Reading a nanobody interface on an NLRP12-like protein

A tyrosine ends the target chain, offering a broad aromatic ring just beyond a short strand rich in leucine and isoleucine. This tyrosine, the strand and a nearby helix form the site considered here, on a sequence from NACHT, LRR and PYD domains-containing protein 12-like. Every structure and binding effect that follows is computed rather than measured.

Target: MLQMSEEPLDELNAMKYNTSYEGRRRLIPAVINCRKALFSGCNLSDQHCEIVSSALQSSNCVLRELDLSNNDLQDSGVKFISDGLKNPNCQLQILRY

Starting nanobody: QVQLQESGGGLVQAGGSLRLSCAASGRTYYLLSMGWFRQAPGKEREFVAAIQFIRDITKYVDSVKGRFTISRDNSKNTVYLEMNSLKPEDTAVYYCGAGNVLIEPTDGIGLYDYWGQGTQVTVSS

Modelled complex:
């Protein structure tokens, strides 16, 4: 499983690491250590958006591209992500949802 | 399912001004940015200006800097392009684009998912 390391991953694709949606959802905290994170169709909820938002606000986060498409994030999930994007530490350049 | 409707185009003398509007409707809460592109006859569609909704960061093509201003009205899901000091070379069909893609405004046309039908701007000398 992914760990905090000195060198960030270029890409984390949740579909490559686990066939269960629970296993894929457990990868969400690892977004802070990768430049591109693909979580399309992972049955994510607004709770996962809150975790992502916290990561986006960290100065340690190197994430540049995030795909959350095909998840029912609800308005509350979109709001969590929006709040994270407003933080000046956020370096994200591309977001799909 | 986002629909975009441009308005405000028309004929104007060189040195004049126009204000374009682009109203978004449908599932707009996912939109992160909107922008303006233009296409003159026989040319490819080119970037004009974009605004990102999170921090209201803007980007302009160099040829319009200081003359055009992009802004938005959050309460109406509407983006405006104020065009001042218009020149004949600004003549084009102006298209509004929107996407759920960006933290920084982009000139990358392929990152805009939704498009309006365009509004004609004609600047006569």
């Amino acid at each position: 499983m992914l760990q905090m390391s000195e060198e960030p991953l270029d890409e984390l694709n949740a579909m490559k690491y686990n066939t269960s949606y629970e296993g894929r959802r457990r990868l969400i905290p690892a977004v802070i250590n990768c430049r591109k994170a693909l979580f399309s169709g992972c049955n994510l909820s607004d709770q996962h958006c809150e975790i992502v938002s916290s990561a986006l606000q960290s100065s340690n986060c190197v994430l540049r591209e995030l795909d959350l498409s095909n998840n029912d994030l609800q308005d509350s999930g979109v709001k969590f992500i929006s709040d994270g994007l407003k933080n000046p530490n956020c370096q994200l350049q591309i977001l799909r949802y | 399912q986002v629909q975009l409707q441009e308005s405000g185009g028309g004929l104007v003398q060189a040195g004049g001004s126009l204000r374009l509007s682009c109203a978004a409707s449908g599932r707009t809460y996912y939109l992160l940015s909107m922008g303006w592109f233009r296409q003159a006859p026989g040319k490819e569609r080119e970037f004009v200006a974009a605004i990102q909704f999170i921090r209201d960061i803007t980007k302009y093509v160099d040829s319009v800097k200081g003359r055009f201003t992009i802004s938005r009205d959050n309460s109406k899901n509407t983006v405006y392009l104020e065009m001042n000091s218009l020149k004949p070379e600004d003549t084009a069909v102006y298209y509004c684009g929107a996407g759920n893609v960006l933290i920084e405004p982009t000139d990358g046309i392929g990152l805009y998912d939704y498009w309006g039908q365009g509004t004609q701007v004609t600047v006569s000398s």

Numbering runs sequentially along each chain, without an antibody scheme. At the start, the binder's CDR1 loop sets Y29 and Y30 against target V78, with Y30 also reaching Y97 and L32 resting on L95 and Y97. In CDR2, I54 lies against target L85 and K86, and R55 hydrogen-bonds to the L85 backbone. CDR3 follows the target strand: N100 meets Y97, V101 makes a backbone hydrogen bond with L95, and I103 covers L92 and Q93. All mutations are in the binder, and each mutant is compared with the parent sequence, the best design up to that point.

Would Y30G with V101I strengthen the grip? No, predicted binding stays roughly where it was, and the parent is kept. Glycine gives up the ring's packing on target V78 and Y97 but hydrogen-bonds to Y97 through its backbone. I101 only grazes L95 and R96, without valine's backbone bond. Gains and losses may cancel.

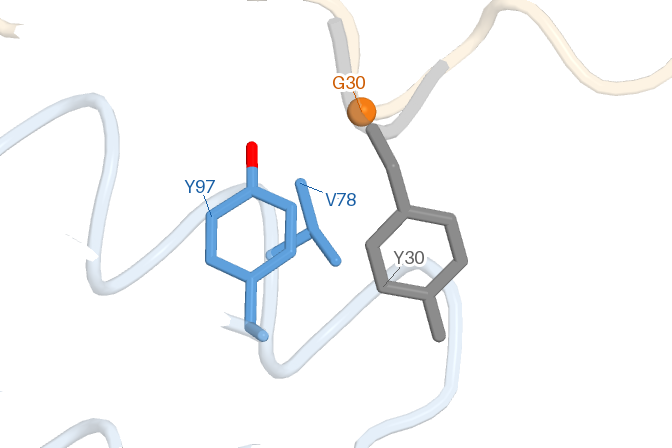
Y30G near target V78 and Y97, with the old side chain in gray, the new residue in orange and the target's residues in blue. Here and below, any dashes link polar atoms that lie close in one sampled model; the text counts only contacts that most of the models share.

Does L32W with R55L reduce the binder's hold? Yes, the predicted hold is reduced, and no reliable pose emerges. Tryptophan may be too bulky for the leucine's place on target L95 and Y97, while a leucine side chain cannot replace arginine's hydrogen bond to the L85 backbone.

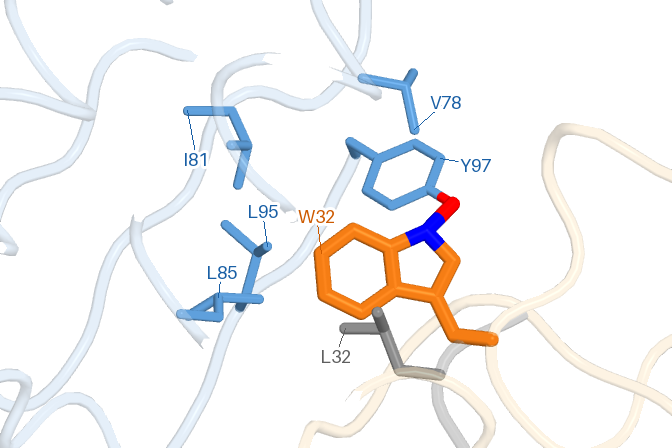
L32W among target V78, I81, L85, L95 and Y97.

Do I103T and E104A bring a gain in affinity? No, computed affinity is essentially unchanged, so neither is kept. Threonine trades isoleucine's packing on target L92 and Q93 for a hydrogen bond to the Q93 backbone, and alanine drops glutamate's faint contact with Q93. This spot seems to accept polar or nonpolar contact.

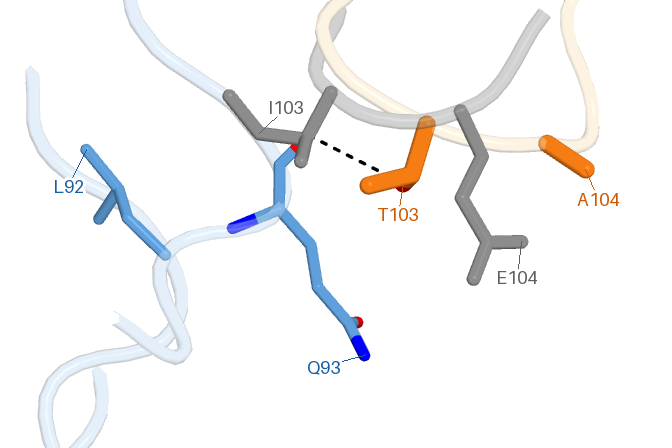
I103T and E104A beside target L92 and Q93, with the old binder laid onto the new pose.

Would N100R with P105D tighten the grip? Yes, predicted binding strengthens, and this mutant becomes the parent sequence. The contacts do not explain why. Asparagine lay against target Y97, whereas arginine only brushes L95 and Y97. Position 105 has no steady contact either way, and binder I103 loses its packing on L92 and Q93.

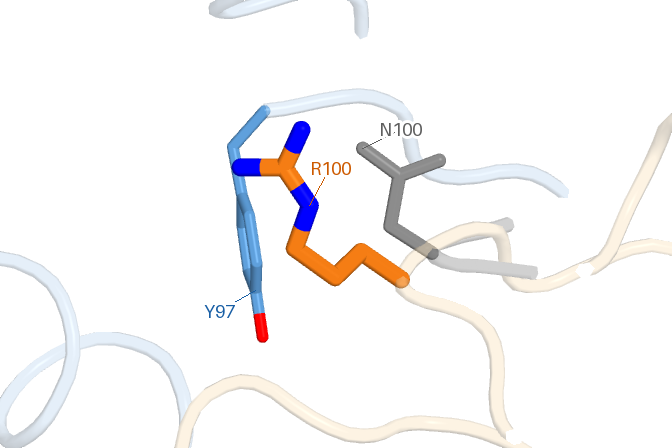
N100R next to target Y97.

Does Y30W with L32K loosen the hold? Yes, the predicted hold is much weaker, and the pose becomes uncertain. The original residues flank target Y97, with Y30 also on V78 and L32 on L95. A larger ring may not fit, and lysine would bring a charge onto a largely nonpolar patch.

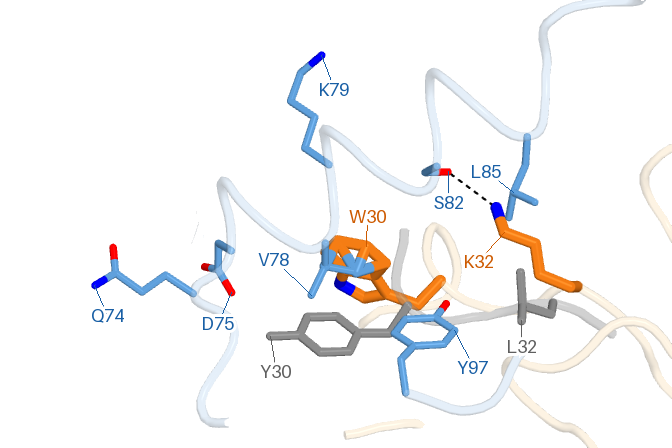
Y30W and L32K with target Q74, D75, V78, K79, S82, L85 and Y97.

Is Y29L with R100G an affinity gain? No, it reduces modelled affinity. Leucine sits against target D75 and V78 as tyrosine did, and glycine skims L95 and Y97 as arginine did, so the contacts leave the decline unexplained.

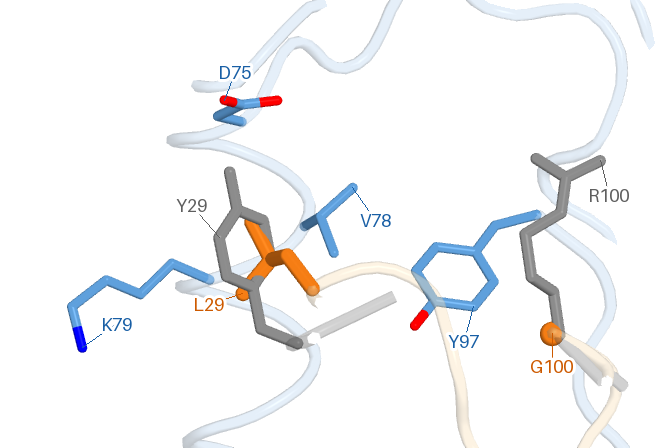
Y29L and R100G with target D75, V78, K79 and Y97.

Would R27A with R55Q strengthen binding? No, the predicted grip weakens greatly, with no dependable pose. In this parent, binder R55 hydrogen-bonds to the backbone of target L92, which the shorter glutamine may struggle to reach. Binder R27, in CDR1, has no lasting target contact, though it could matter indirectly.

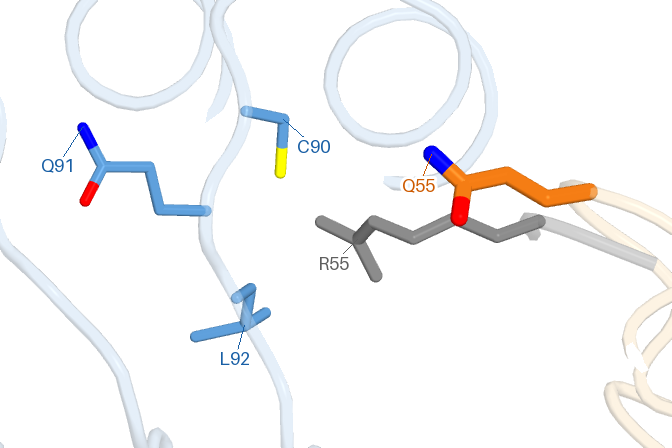
R55Q near target C90, Q91 and L92.

Does R27T with Y30P reduce the hold? Yes, the computed hold is reduced, and the binder cannot be placed with confidence. Proline removes the ring that lay on target V78 and Y97. Unlike glycine, it also restricts the loop and has no backbone NH to donate. The loss of R27 may contribute too.

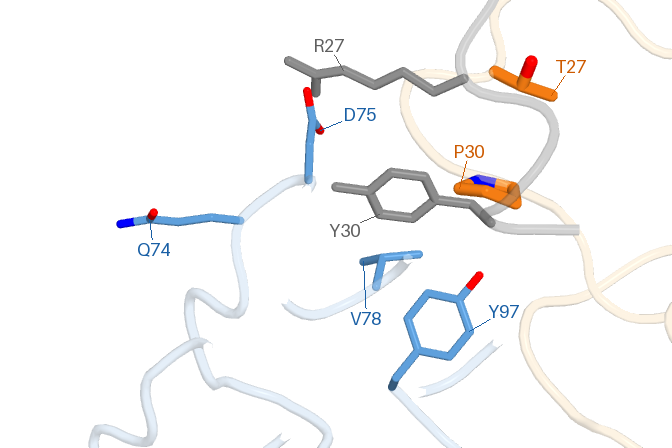
Y30P and R27T with target Q74, D75, V78 and Y97.

Do L32K and I54L raise affinity? No, predicted affinity falls sharply, and the pose is unresolved. I54L merely reshapes the nonpolar side chain against target L85, while L32K again puts a charge where leucine met L95 and Y97. Two large losses sharing L32K make it the likelier cause, though it is never tested alone.

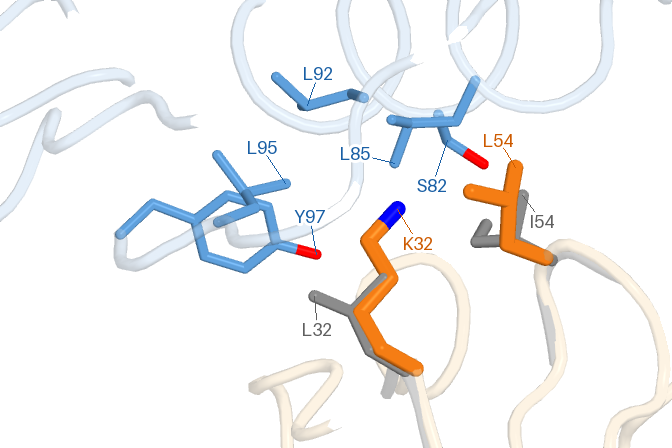
L32K and I54L with target S82, L85, L92, L95 and Y97, the mutant laid onto the parent's pose.

Would L31F with V101M firm up the grip? No, the modelled grip weakens. Methionine lies against target R96 where valine just grazed L95, and binder I54 picks up K86. Position 31, in CDR1, makes no steady contact before or after. The added contacts do not account for the loss.

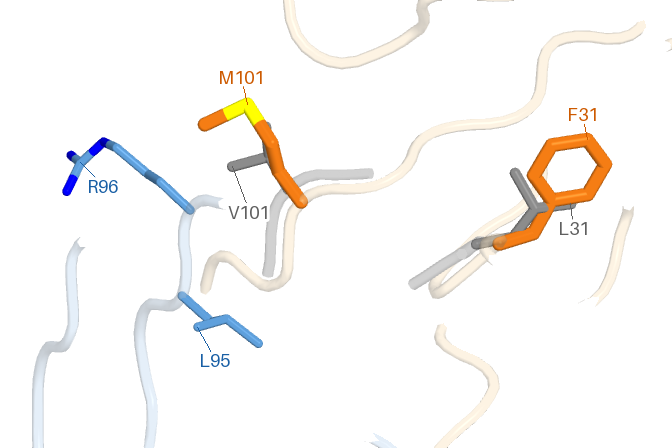
V101M and L31F with target L95 and R96.

Does R27M with L102V weaken the hold? Yes, by a large predicted margin, and no trustworthy pose remains. Binder L102, in CDR3, both rests on target L95 and pairs with its backbone. Valine is shorter and branches closer to the main chain, so it may fill that space poorly, but R27 is lost here as well.

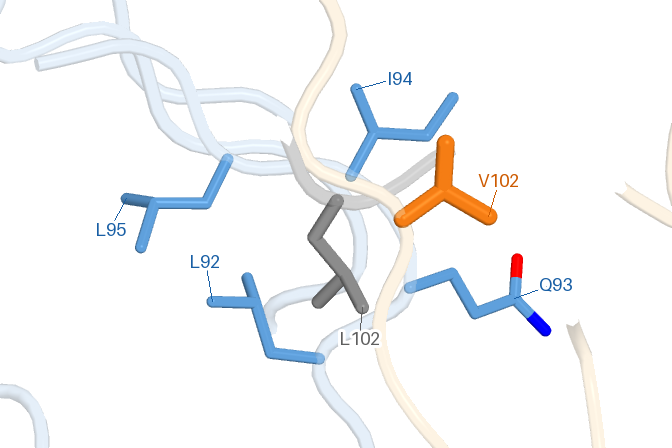
L102V beside target L92, Q93, I94 and L95.

Is R27H with R55E a gain for affinity? No, computed affinity drops steeply, and the pose is in doubt. Backbone carbonyls, such as that of target L92, need a hydrogen-bond donor, which arginine supplies and charged glutamate cannot. The change at 27, which has no steady contact, cannot be weighed separately.

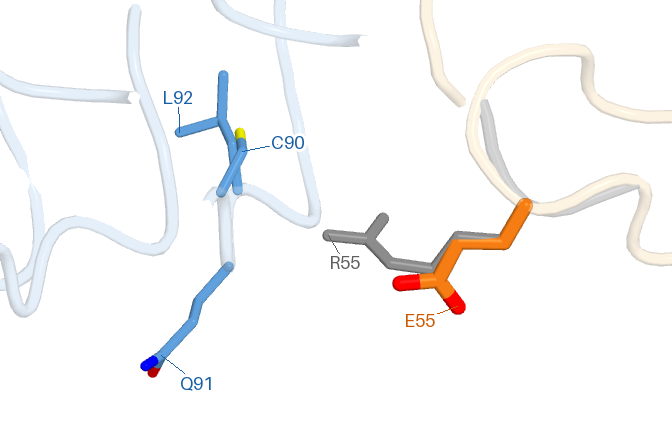
R55E near target C90, Q91 and L92, with the mutant laid onto the parent's pose.

Would V101I with L102M strengthen the grip? Yes, predicted binding strengthens greatly, making this the new parent sequence. Methionine keeps the backbone bond to target L95 and extends its packing to L85, L92, Q93 and I94. Isoleucine settles against I94 and R96, and binder R100 now rests on Y97. Methionine's flexible, unbranched chain plausibly fits between helix and strand, although the two mutations share the credit.

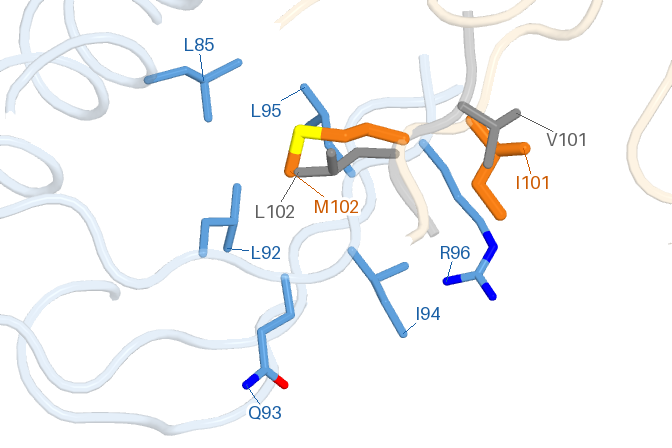
L102M and V101I against target L85, L92, Q93, I94, L95 and R96.

Does Y30I with M102I reduce the hold? Yes, the predicted hold is greatly reduced. I102 keeps the backbone bond to target L95 but none of methionine's packing. I30 still meets V78 and bonds to Y97 through its backbone, yet loses the hydrogen bond that this parent's tyrosine makes to the L73 backbone. Binder R100 also loses its backbone pairing with Y97. A new salt bridge from binder R27 to target D75 apparently cannot compensate.

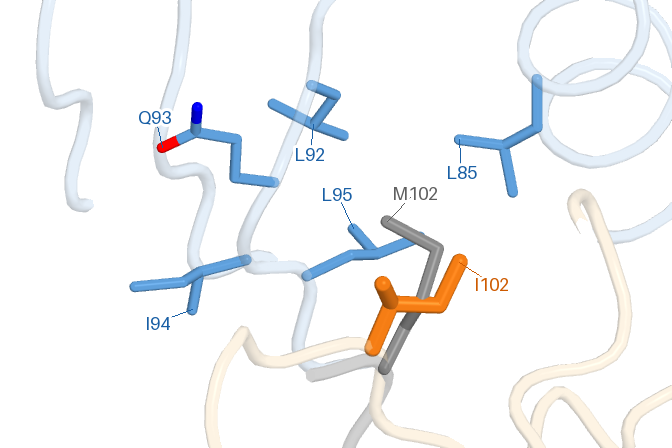
M102I with target L85, L92, Q93, I94 and L95.

Do Y30V and R100V improve affinity? No, modelled affinity declines. V100 preserves arginine's backbone bond and packing with target Y97. V30, however, hardly reaches V78 or Y97 and lacks the bond to L73, which points toward position 30 as the costlier change.

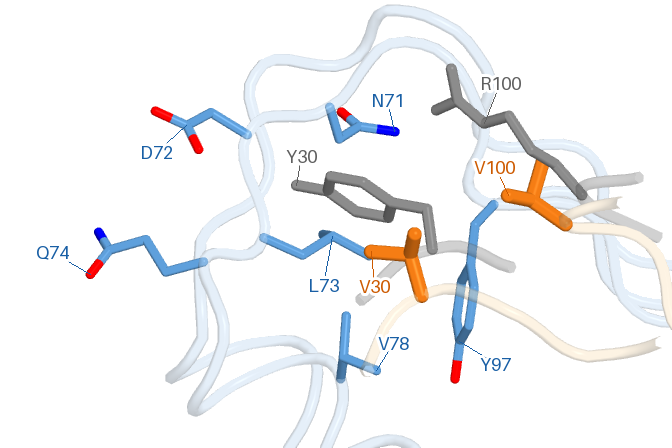
R100V and Y30V with target N71, D72, L73, Q74, V78 and Y97.

Would I101Y with M102Y strengthen binding? No, the predicted grip is far weaker. Y101 gains a hydrogen bond to target R96 but leaves I94. Y102 retains L85, Q93 and L95, including the backbone bond, while losing L92 and I94. Binder R55 no longer bonds to L92, and binder R100 comes close to the like-charged R96. The rigid rings may force a poorer fit along the strand.

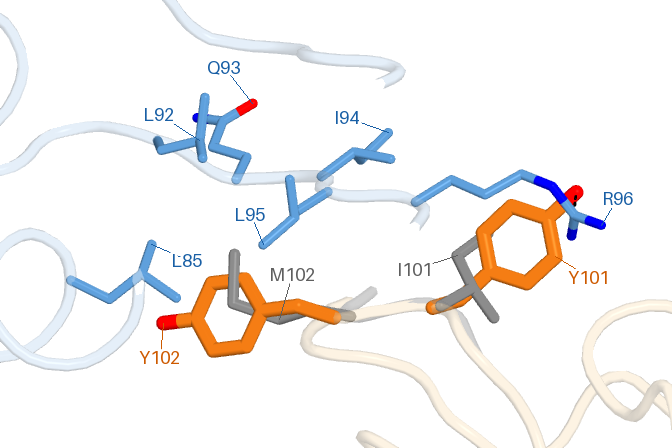
M102Y and I101Y against target L85, L92, Q93, I94, L95 and R96.

Does Y30I with I54W loosen the hold? Yes, the computed hold is much looser. Tryptophan adds target K86 to the contact with L85, and binder R55 gains a bond to the C90 backbone. But I30 gives up L73 and V78 and scarcely meets Y97, while binder R100 stops packing on Y97. The losses around that ring seem to outweigh the additions in CDR2.

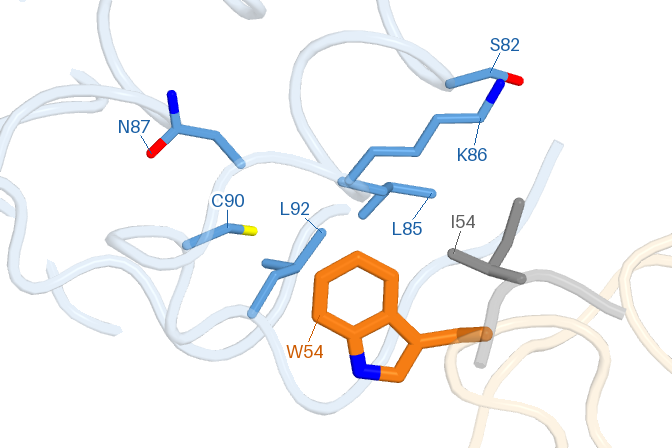
I54W among target S82, L85, K86, N87, C90 and L92.

Is Y29S with F53L an affinity gain? Yes, predicted affinity improves, and this mutant becomes the parent sequence. Serine keeps the hydrogen bond to target D75 without tyrosine's packing, suggesting that a small hydroxyl suffices. Position 53, in CDR2, has no steady contact in either form, but its neighbours gain: I54 reaches target K86, and R55 bonds to the L85 backbone. Either mutation could help the loops settle.

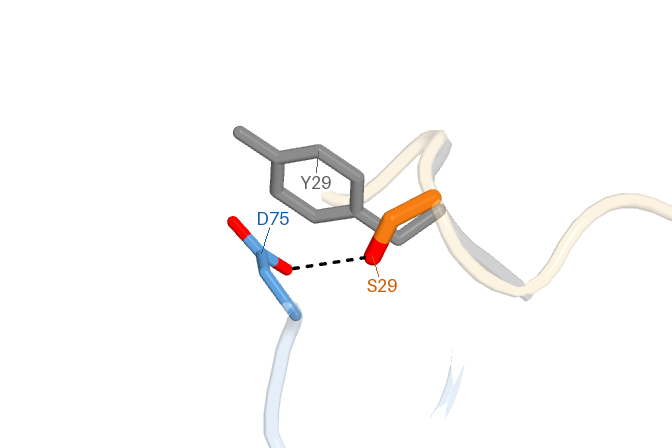
Y29S beside target D75.

Would L32Q with R100H strengthen the grip? No, the modelled grip weakens greatly. Glutamine stays on target Y97 but loses L95, as might be expected of a polar replacement for leucine. Histidine gives up arginine's backbone bond and packing with Y97, only brushing L95, R96 and Y97.

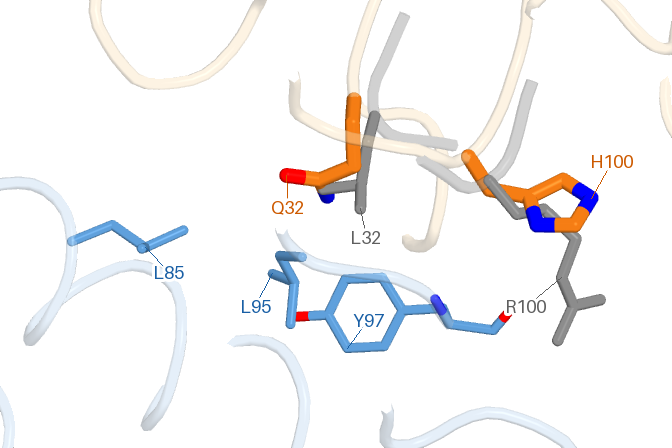
R100H and L32Q with target L85, L95 and Y97.

The best design overall carries Y29S, F53L, N100R, V101I, L102M and P105D. It is predicted to bind far better than the starting nanobody, with a confidently modelled interface.

Final nanobody: QVQLQESGGGLVQAGGSLRLSCAASGRTSYLLSMGWFRQAPGKEREFVAAIQLIRDITKYVDSVKGRFTISRDNSKNTVYLEMNSLKPEDTAVYYCGAGRIMIEDTDGIGLYDYWGQGTQVTVSS

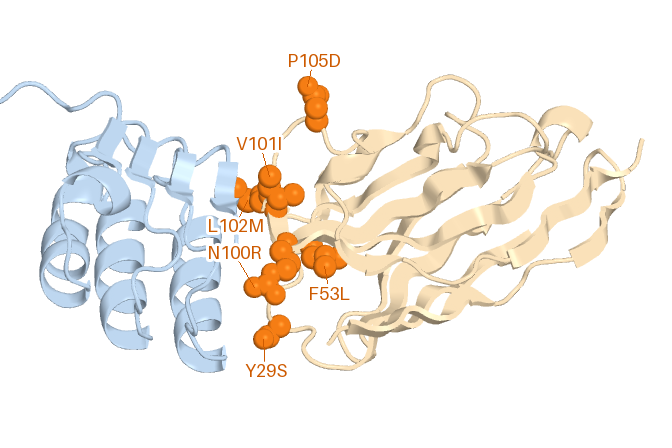
The whole final complex, with the target in pale blue, the binder in pale orange and the side chains that differ from the start as orange spheres.

What does this target want from a binder? The predictions favor a CDR3 that pairs its backbone with the target strand, binder 100 with Y97 and 102 with L95. They favor arginine at 100, isoleucine at 101 against R96, and a long, flexible methionine at 102 reaching L85, L92, Q93 and L95. In CDR1 they favor a small hydroxyl at 29 for target D75, tyrosine at 30 to cover V78 and Y97 while bonding to the L73 and Q74 backbone, and leucine at 32 on L95 and Y97. In CDR2 they favor isoleucine at 54 against L85 and K86, with arginine at 55 donating to the L85 and L92 backbone. Positions 103 and 104 look more tolerant.

Because mutations come in pairs, the cautions are inferences. The predictions disfavor polar, charged or bulky residues at 32, valine, isoleucine or tyrosine at 102, and replacing R55. Replacing Y30 accompanies a loss in every case but glycine. R27 is also worth keeping, since every mutant lacking it loses a reliable pose, although each changes a contacting residue too.